# Interface edits in a minibinder modelled against the chaperone IbpA

Target, the HSP20 family molecular chaperone IbpA from Anaerolineae: MDEFEKREQSRGTIKVTAQIVNLKLRYTPHAWHPATDLFETADEYLIKVEIAGLNEEDITVCIEGNSVLVSGERPLVNPDGAFHRLEIPYGEFNTMVDVPNDIDHKNIQAIYKNGFLEIRLPKILPVNIKVK

Starting design, a 91-residue minibinder: DKLRKELRKLLKDLKKQKRRMFQVIKHAKTQEIKDEGVHYFPILKAFIKLVEMVLEAEDPDEYEDEDIEELISFIKNALKIVKKFIEKYGN

The site combined a helical stretch of the target, from Arg7 to Leu25, a loop carrying Pro29 and His33, and strands presenting Cys62, Leu69, Glu92, Asn94 and Met96. Binder helix 1 faced the strands, helix 2 reached all three regions, and helix 3 and the loop before it lay along the target's helical stretch.

Every structure was predicted, and every effect came from comparing computed interfaces, not from measurement. The starting design served as the current lead until replaced.

## 1. D35E + Y63W + D67V

Predicted affinity fell sharply with D35E + Y63W + D67V. In the current lead, binder Asp35 hydrogen-bonded to target His33 and Asn94, binder Tyr63 lay against target Ser10, Arg11 and Ile14, and binder Asp67 formed a salt bridge with target Arg11. The variant could not be placed reliably on the target, so its contacts were unknown and no single edit could be blamed.

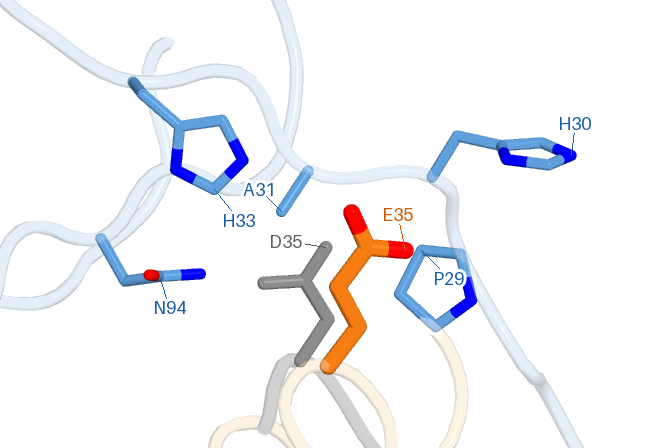
D35E near target Ala31, His33 and Asn94, with the old side chain in gray, the new one in orange and target residues in blue. Only one of the repeated predictions is pictured each time, with dashes for its possible hydrogen bonds; some don't hold up in repeat predictions, and the text doesn't count them.

## 2. K45R

K45R left predicted binding essentially unchanged. Lys45, in binder helix 2, had only grazed target Thr60, whereas arginine hydrogen-bonded to it. A bond near the edge of an interface competes with water, which may explain the lack of benefit. The edit was not retained.

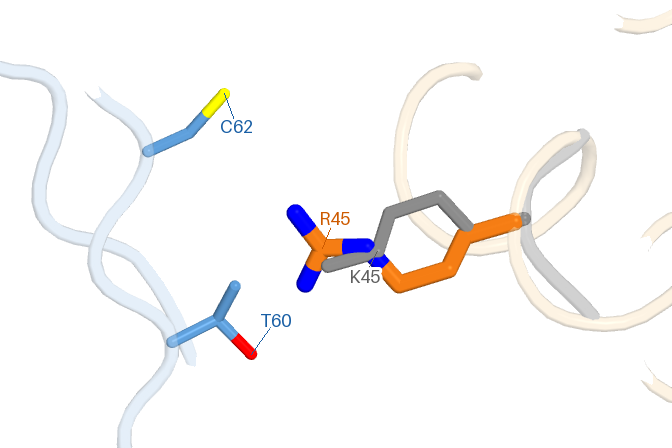
K45R beside target Thr60 and Cys62.

## 3. E64P

Computed binding held steady with E64P, and the current lead stood. Proline in the binder loop rested against target Arg11 as glutamate had, although the backbone hydrogen bond from binder Asp61 to target Arg7 disappeared. Neither that bond nor the charge at position 64 appeared essential.

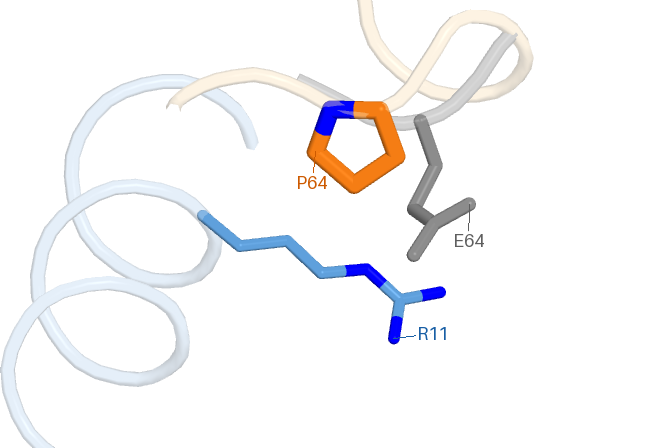
E64P with target Arg11.

## 4. I25Y

With I25Y, predicted affinity stayed level. Ile25 in binder helix 1 had touched target Met96; tyrosine also reached target Leu69 and hydrogen-bonded to target Asn94. Meanwhile, binder His39 lost contact with target Lys24 and Pro29 and exchanged a backbone partner, target Tyr27, for Arg26. These gains and losses may have cancelled, and the edit was set aside.

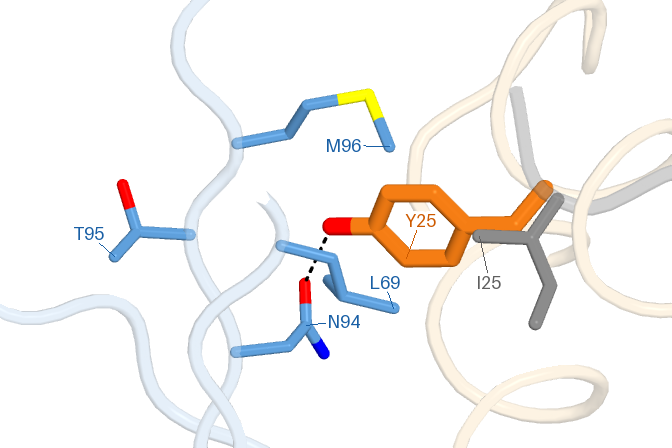
I25Y among target Leu69, Asn94 and Met96.

## 5. E64T

E64T made no appreciable difference to predicted binding and was not kept. The shorter threonine only brushed target Arg11. Salt bridges appeared from binder Asp59 to target Arg7 and from binder Asp67 to target Lys15, while binder Asp61 lost its backbone bond. The loop seemed able to rearrange its polar contacts at little cost.

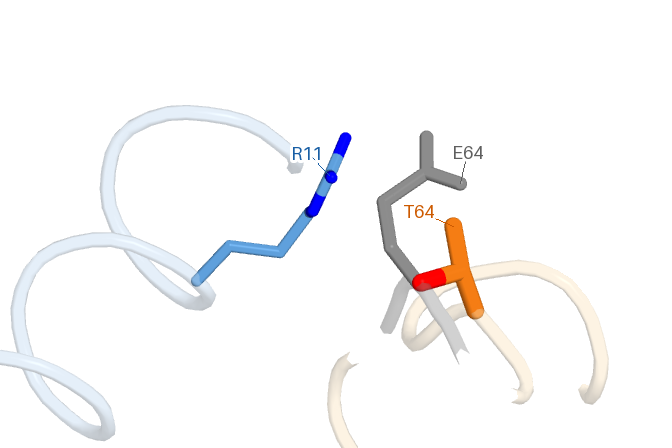
E64T next to target Arg11.

## 6. Y40M

Y40M moved computed binding neither up nor down. Tyr40 in binder helix 2 had leaned on target Leu25, but methionine found no consistent partner. Binder Ala78 also left that leucine, and binder Asn77 gained a hydrogen bond to target Asn22. The aromatic contact appeared dispensable, but the current lead remained in place.

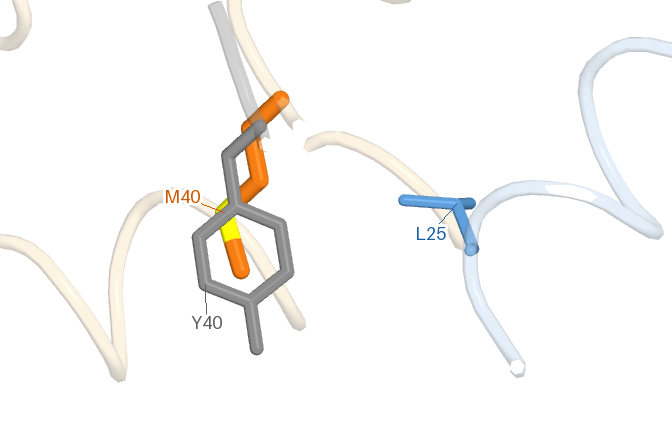
Y40M and target Leu25.

## 7. F22H + K26H + V38D

Predicted binding was weaker for F22H + K26H + V38D. Binder Phe22 had covered a strand patch that included target Cys62, Leu69 and Met96. Binder Lys26 had hydrogen-bonded to target Ser67, and binder Val38 had met target Leu69 and Asn94. None of the replacements maintained contact, and binder Ile25 and Gln31 also lost their partners. Polar groups probably suited this largely nonpolar patch poorly, although the edits could not be separated.

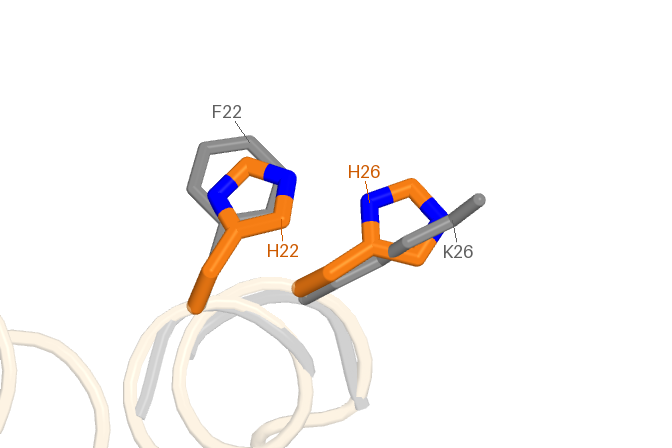
F22H and K26H, with the old binder overlaid on the new pose and no target residue near enough to be drawn.

## 8. K26Y + F41M + L50N

K26Y + F41M + L50N lowered predicted affinity. Binder Tyr26 stayed against target Met96 but hydrogen-bonded to target Asp98 instead of Ser67. Binder Met41 scarcely reached target Cys62, which phenylalanine had contacted. Binder Asn50 remained beside target Ile14 and Thr17 but lost Ala18. Reduced nonpolar contact on both the strands and the helical stretch was a plausible cause, without singling out an edit.

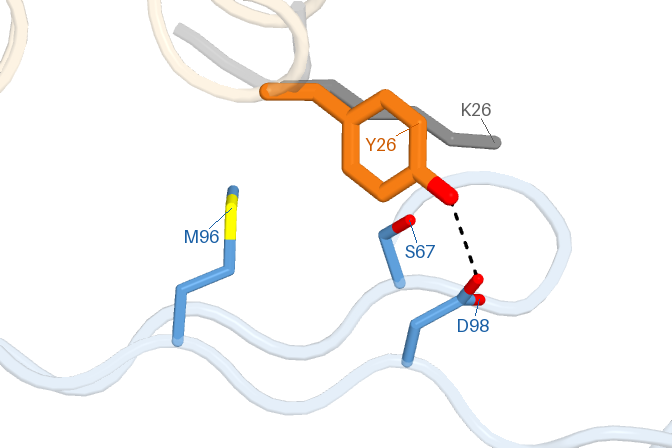
K26Y with target Ser67, Met96 and Asp98.

## 9. H39K

Computed binding went down with H39K. His39 in binder helix 2 had hydrogen-bonded to target Glu92 and to the backbone of target Lys24 and Tyr27. Lysine bonded to the backbone of target Leu25 and Tyr27 and still touched Pro29, but did not engage Glu92 despite its opposite charge. The compact imidazole ring may have linked the backbone and the strand in a way that a flexible amine could not.

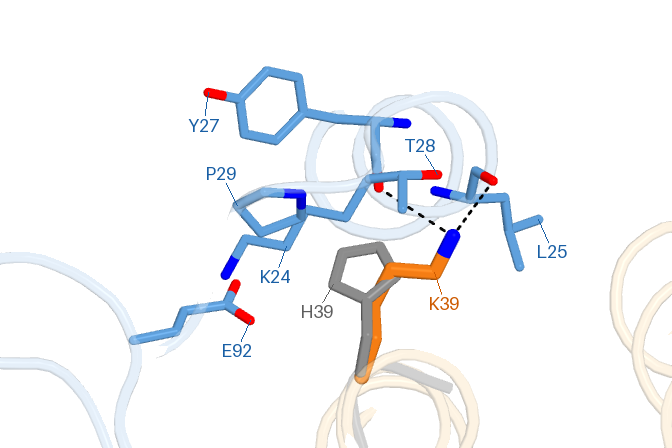
H39K among target Lys24, Leu25, Tyr27, Pro29 and Glu92.

## 10. F74S

Predicted affinity was about the same after F74S, which was not adopted. Phe74 in binder helix 3 had spanned target Ala18, Gln19 and Asn22, whereas serine only hydrogen-bonded to Asn22. Binder Leu71 gained contact with target Ile14, while binder Ala46 and Ala78 lost theirs. The new contacts may have compensated for the missing ring.

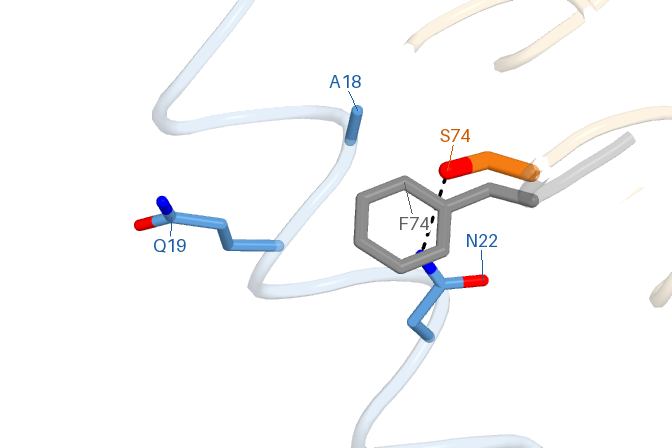
F74S facing target Ala18, Gln19 and Asn22.

## 11. I25V + E36R + K45R

Predicted affinity rose with I25V + E36R + K45R, and this variant became the current lead. Binder Val25 preserved the contact with target Met96. Binder Arg36 skimmed target Pro29, where glutamate had had no stable partner, and binder Arg45 remained at the fringe of target Thr60. Binder Phe41 shifted from target Cys62 to Leu69. These small changes did not clearly explain the gain. K45R alone had been neutral, suggesting a role for the other edits or for the combination.

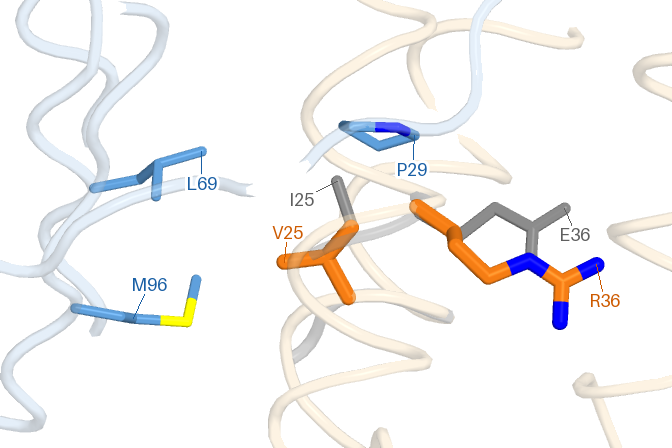
I25V and E36R with target Pro29, Leu69 and Met96.

## 12. P42N

P42N made predicted binding much stronger and was carried forward into the current lead. Pro42 in binder helix 2 had made no lasting contact, whereas asparagine hydrogen-bonded to target Ser71. Nearby, binder His39 regained its side-chain contact with target Lys24, and binder Phe41 and Arg45 settled against target Cys62. Proline lacks the backbone NH used in helical hydrogen bonding, so its removal may have helped the helix seat itself. That effect could not be distinguished from the new bond.

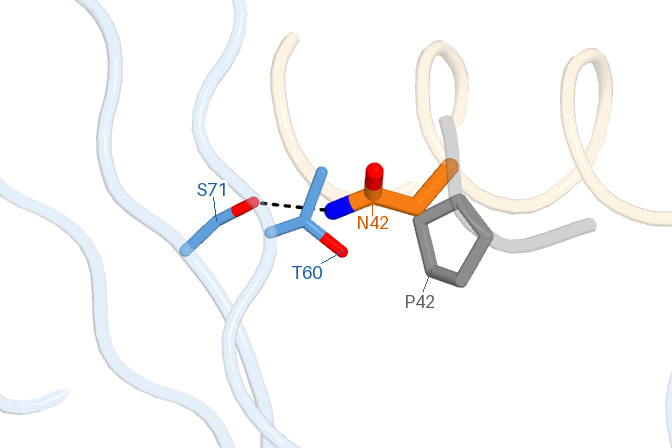
P42N near target Thr60 and Ser71.

## 13. D35Y

Computed binding dropped steeply with D35Y. Tyrosine in binder helix 2 lay along target His30, Ala31 and His33 and hydrogen-bonded to the Ala31 backbone, but aspartate's bonds to target His33 and Asn94 were gone. Broader contact with the loop apparently could not replace a small carboxylate joining loop to strand.

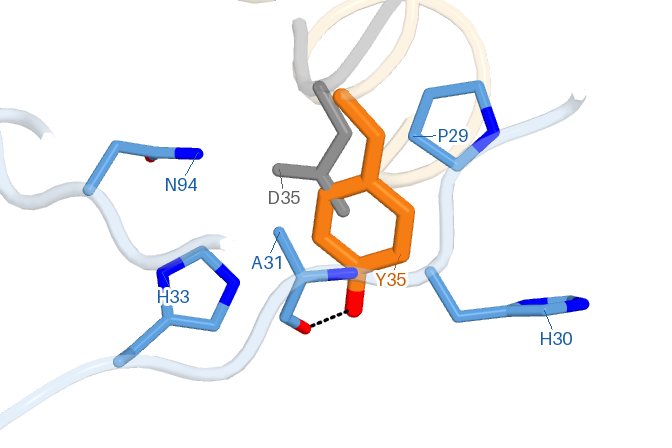
D35Y beside target His30, Ala31, His33 and Asn94.

## 14. Q31H + F41L + F74S

For Q31H + F41L + F74S, predicted binding was far weaker. Binder His31 touched target His33 without glutamine's hydrogen bond. Binder Leu41 lost target Cys62 and hardly reached Leu69, and binder Ser74 retained only target Asn22. Because F74S had been tolerated in an earlier lead, suspicion fell on the edits in helix 2, but neither was tested alone.

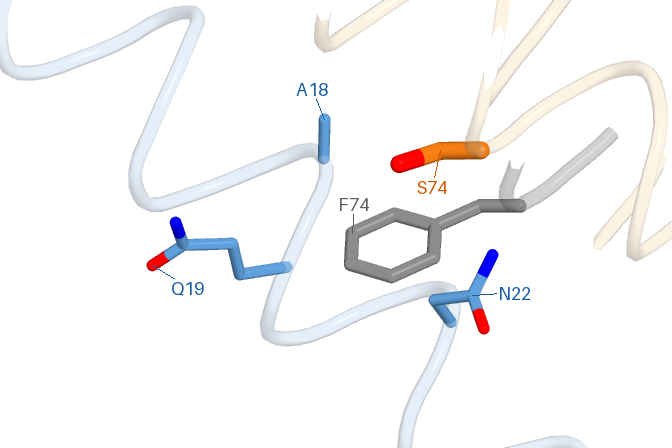
F74S with target Ala18, Gln19 and Asn22.

## 15. H39Y + E70A + L71V

Predicted affinity declined with H39Y + E70A + L71V. Binder Tyr39 kept the bond to the target Lys24 backbone and the contacts with target Tyr27 and Pro29, but touched target Glu92 without hydrogen-bonding to it. In binder helix 3, Ala70 met target Lys15 and Val71 met target Ile14 and Ala18, where the original residues had made only glancing contact. The missing Glu92 bond echoed H39K, although the other edits may have contributed.

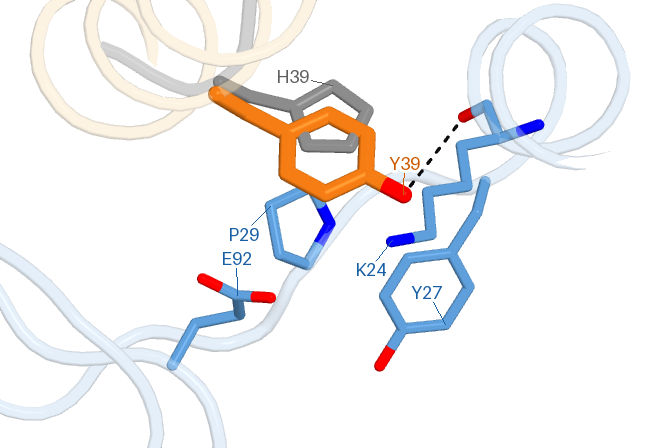
H39Y among target Lys24, Tyr27, Pro29 and Glu92.

## 16. H39A

H39A weakened predicted binding. Alanine at this binder position made neither of histidine's hydrogen bonds, lost target Lys24, Tyr27 and Pro29, and only just reached target Glu92. Lysine, tyrosine and alanine had all failed to bond to Glu92, supporting the inference that this link mattered.

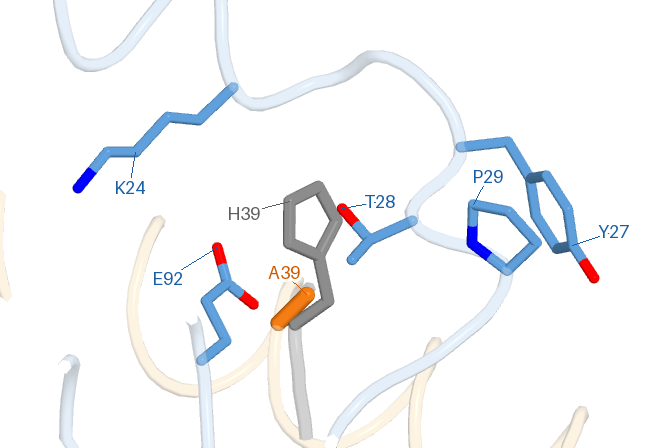
H39A with target Lys24, Tyr27, Pro29 and Glu92.

## 17. E62Q

No real change in computed binding followed E62Q, and the current lead was kept. Glutamine in the binder loop preserved the hydrogen bond to target Ser10, while the backbone bond to target Arg11 was lost. The negative charge seemed unnecessary, even with target arginines nearby.

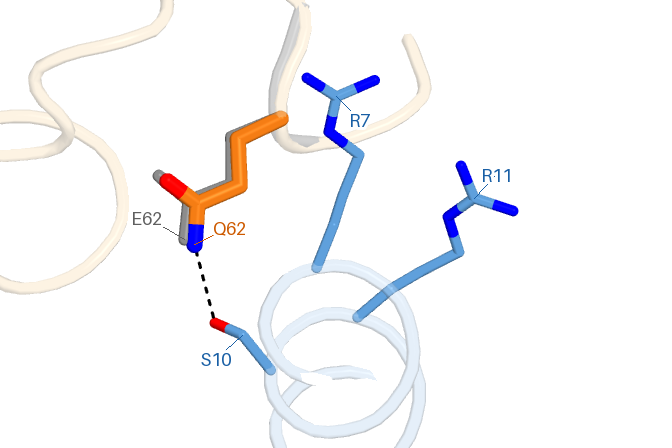
E62Q near target Arg7, Ser10 and Arg11.

## 18. D35E

Predicted affinity fell markedly with D35E. Binder Glu35 still hydrogen-bonded to target His33 and Asn94, but no longer lay against target Ala31, and binder Gln31 lost its close packing with target His33. These modest changes did not fully account for the size of the drop. The extra methylene may have made the same bonds costlier to form. Together with D35Y, this suggested a need for aspartate's short reach, and D35E may also have contributed to the loss in variant 1.

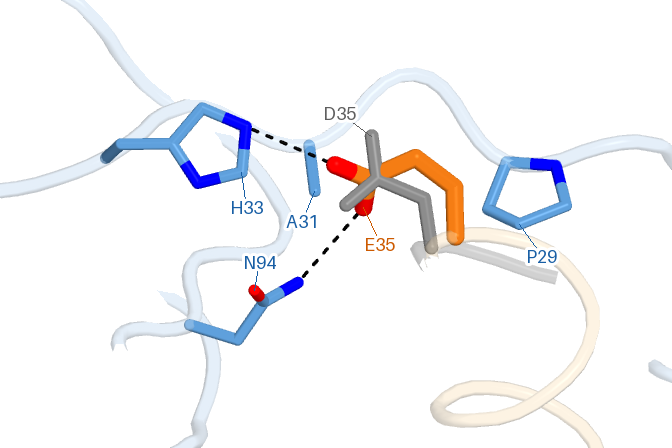
D35E beside target Pro29, Ala31, His33 and Asn94.

## The final design and what the target favored

The best design was variant 12, which carried I25V + E36R + P42N + K45R. Its interface was modelled with confidence, and its predicted binding was much stronger than that of the starting design.

Final sequence: DKLRKELRKLLKDLKKQKRRMFQVVKHAKTQEIKDRGVHYFNILRAFIKLVEMVLEAEDPDEYEDEDIEELISFIKNALKIVKKFIEKYGN

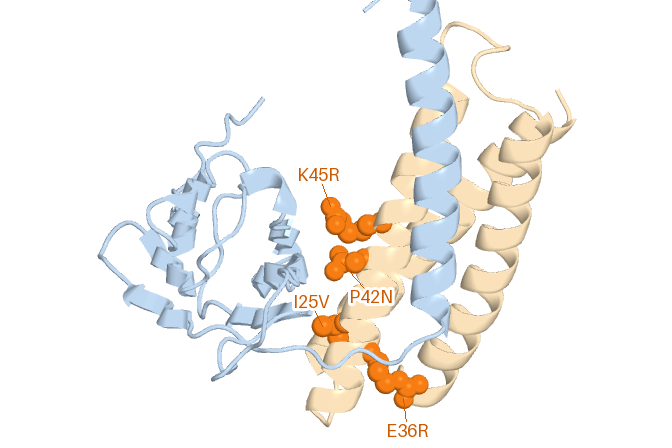
The final complex, with the target in pale blue, the binder in pale orange and side chains that differ from the start as orange spheres.

The clearest preferences lay in binder helix 2. The predictions favored aspartate at position 35, bridging target His33 and Asn94; histidine at 39, linking the target Lys24 backbone to Glu92; and asparagine over proline at 42, facing target Ser71. They argued against a longer or bulkier residue at 35 and against lysine or alanine at 39.

Around this polar core, the models favored keeping nonpolar side chains: binder Phe22, Val38 and Phe41 over the strand patch around target Cys62, Leu69 and Met96, and binder Leu50 against target Ile14 and Ala18. Variants that shrank these residues or made them polar had weaker predicted binding, although that evidence came only from combined edits, as did the support for binder Lys26, Gln31, Val25, Arg36 and Arg45.

Binder positions 40, 62, 64 and 74 tolerated the single edits tried, and added contacts often brought no computed gain. Overall, the predictions favored well-fitted polar side chains on a proline-free helix 2, with the surrounding nonpolar cover left intact.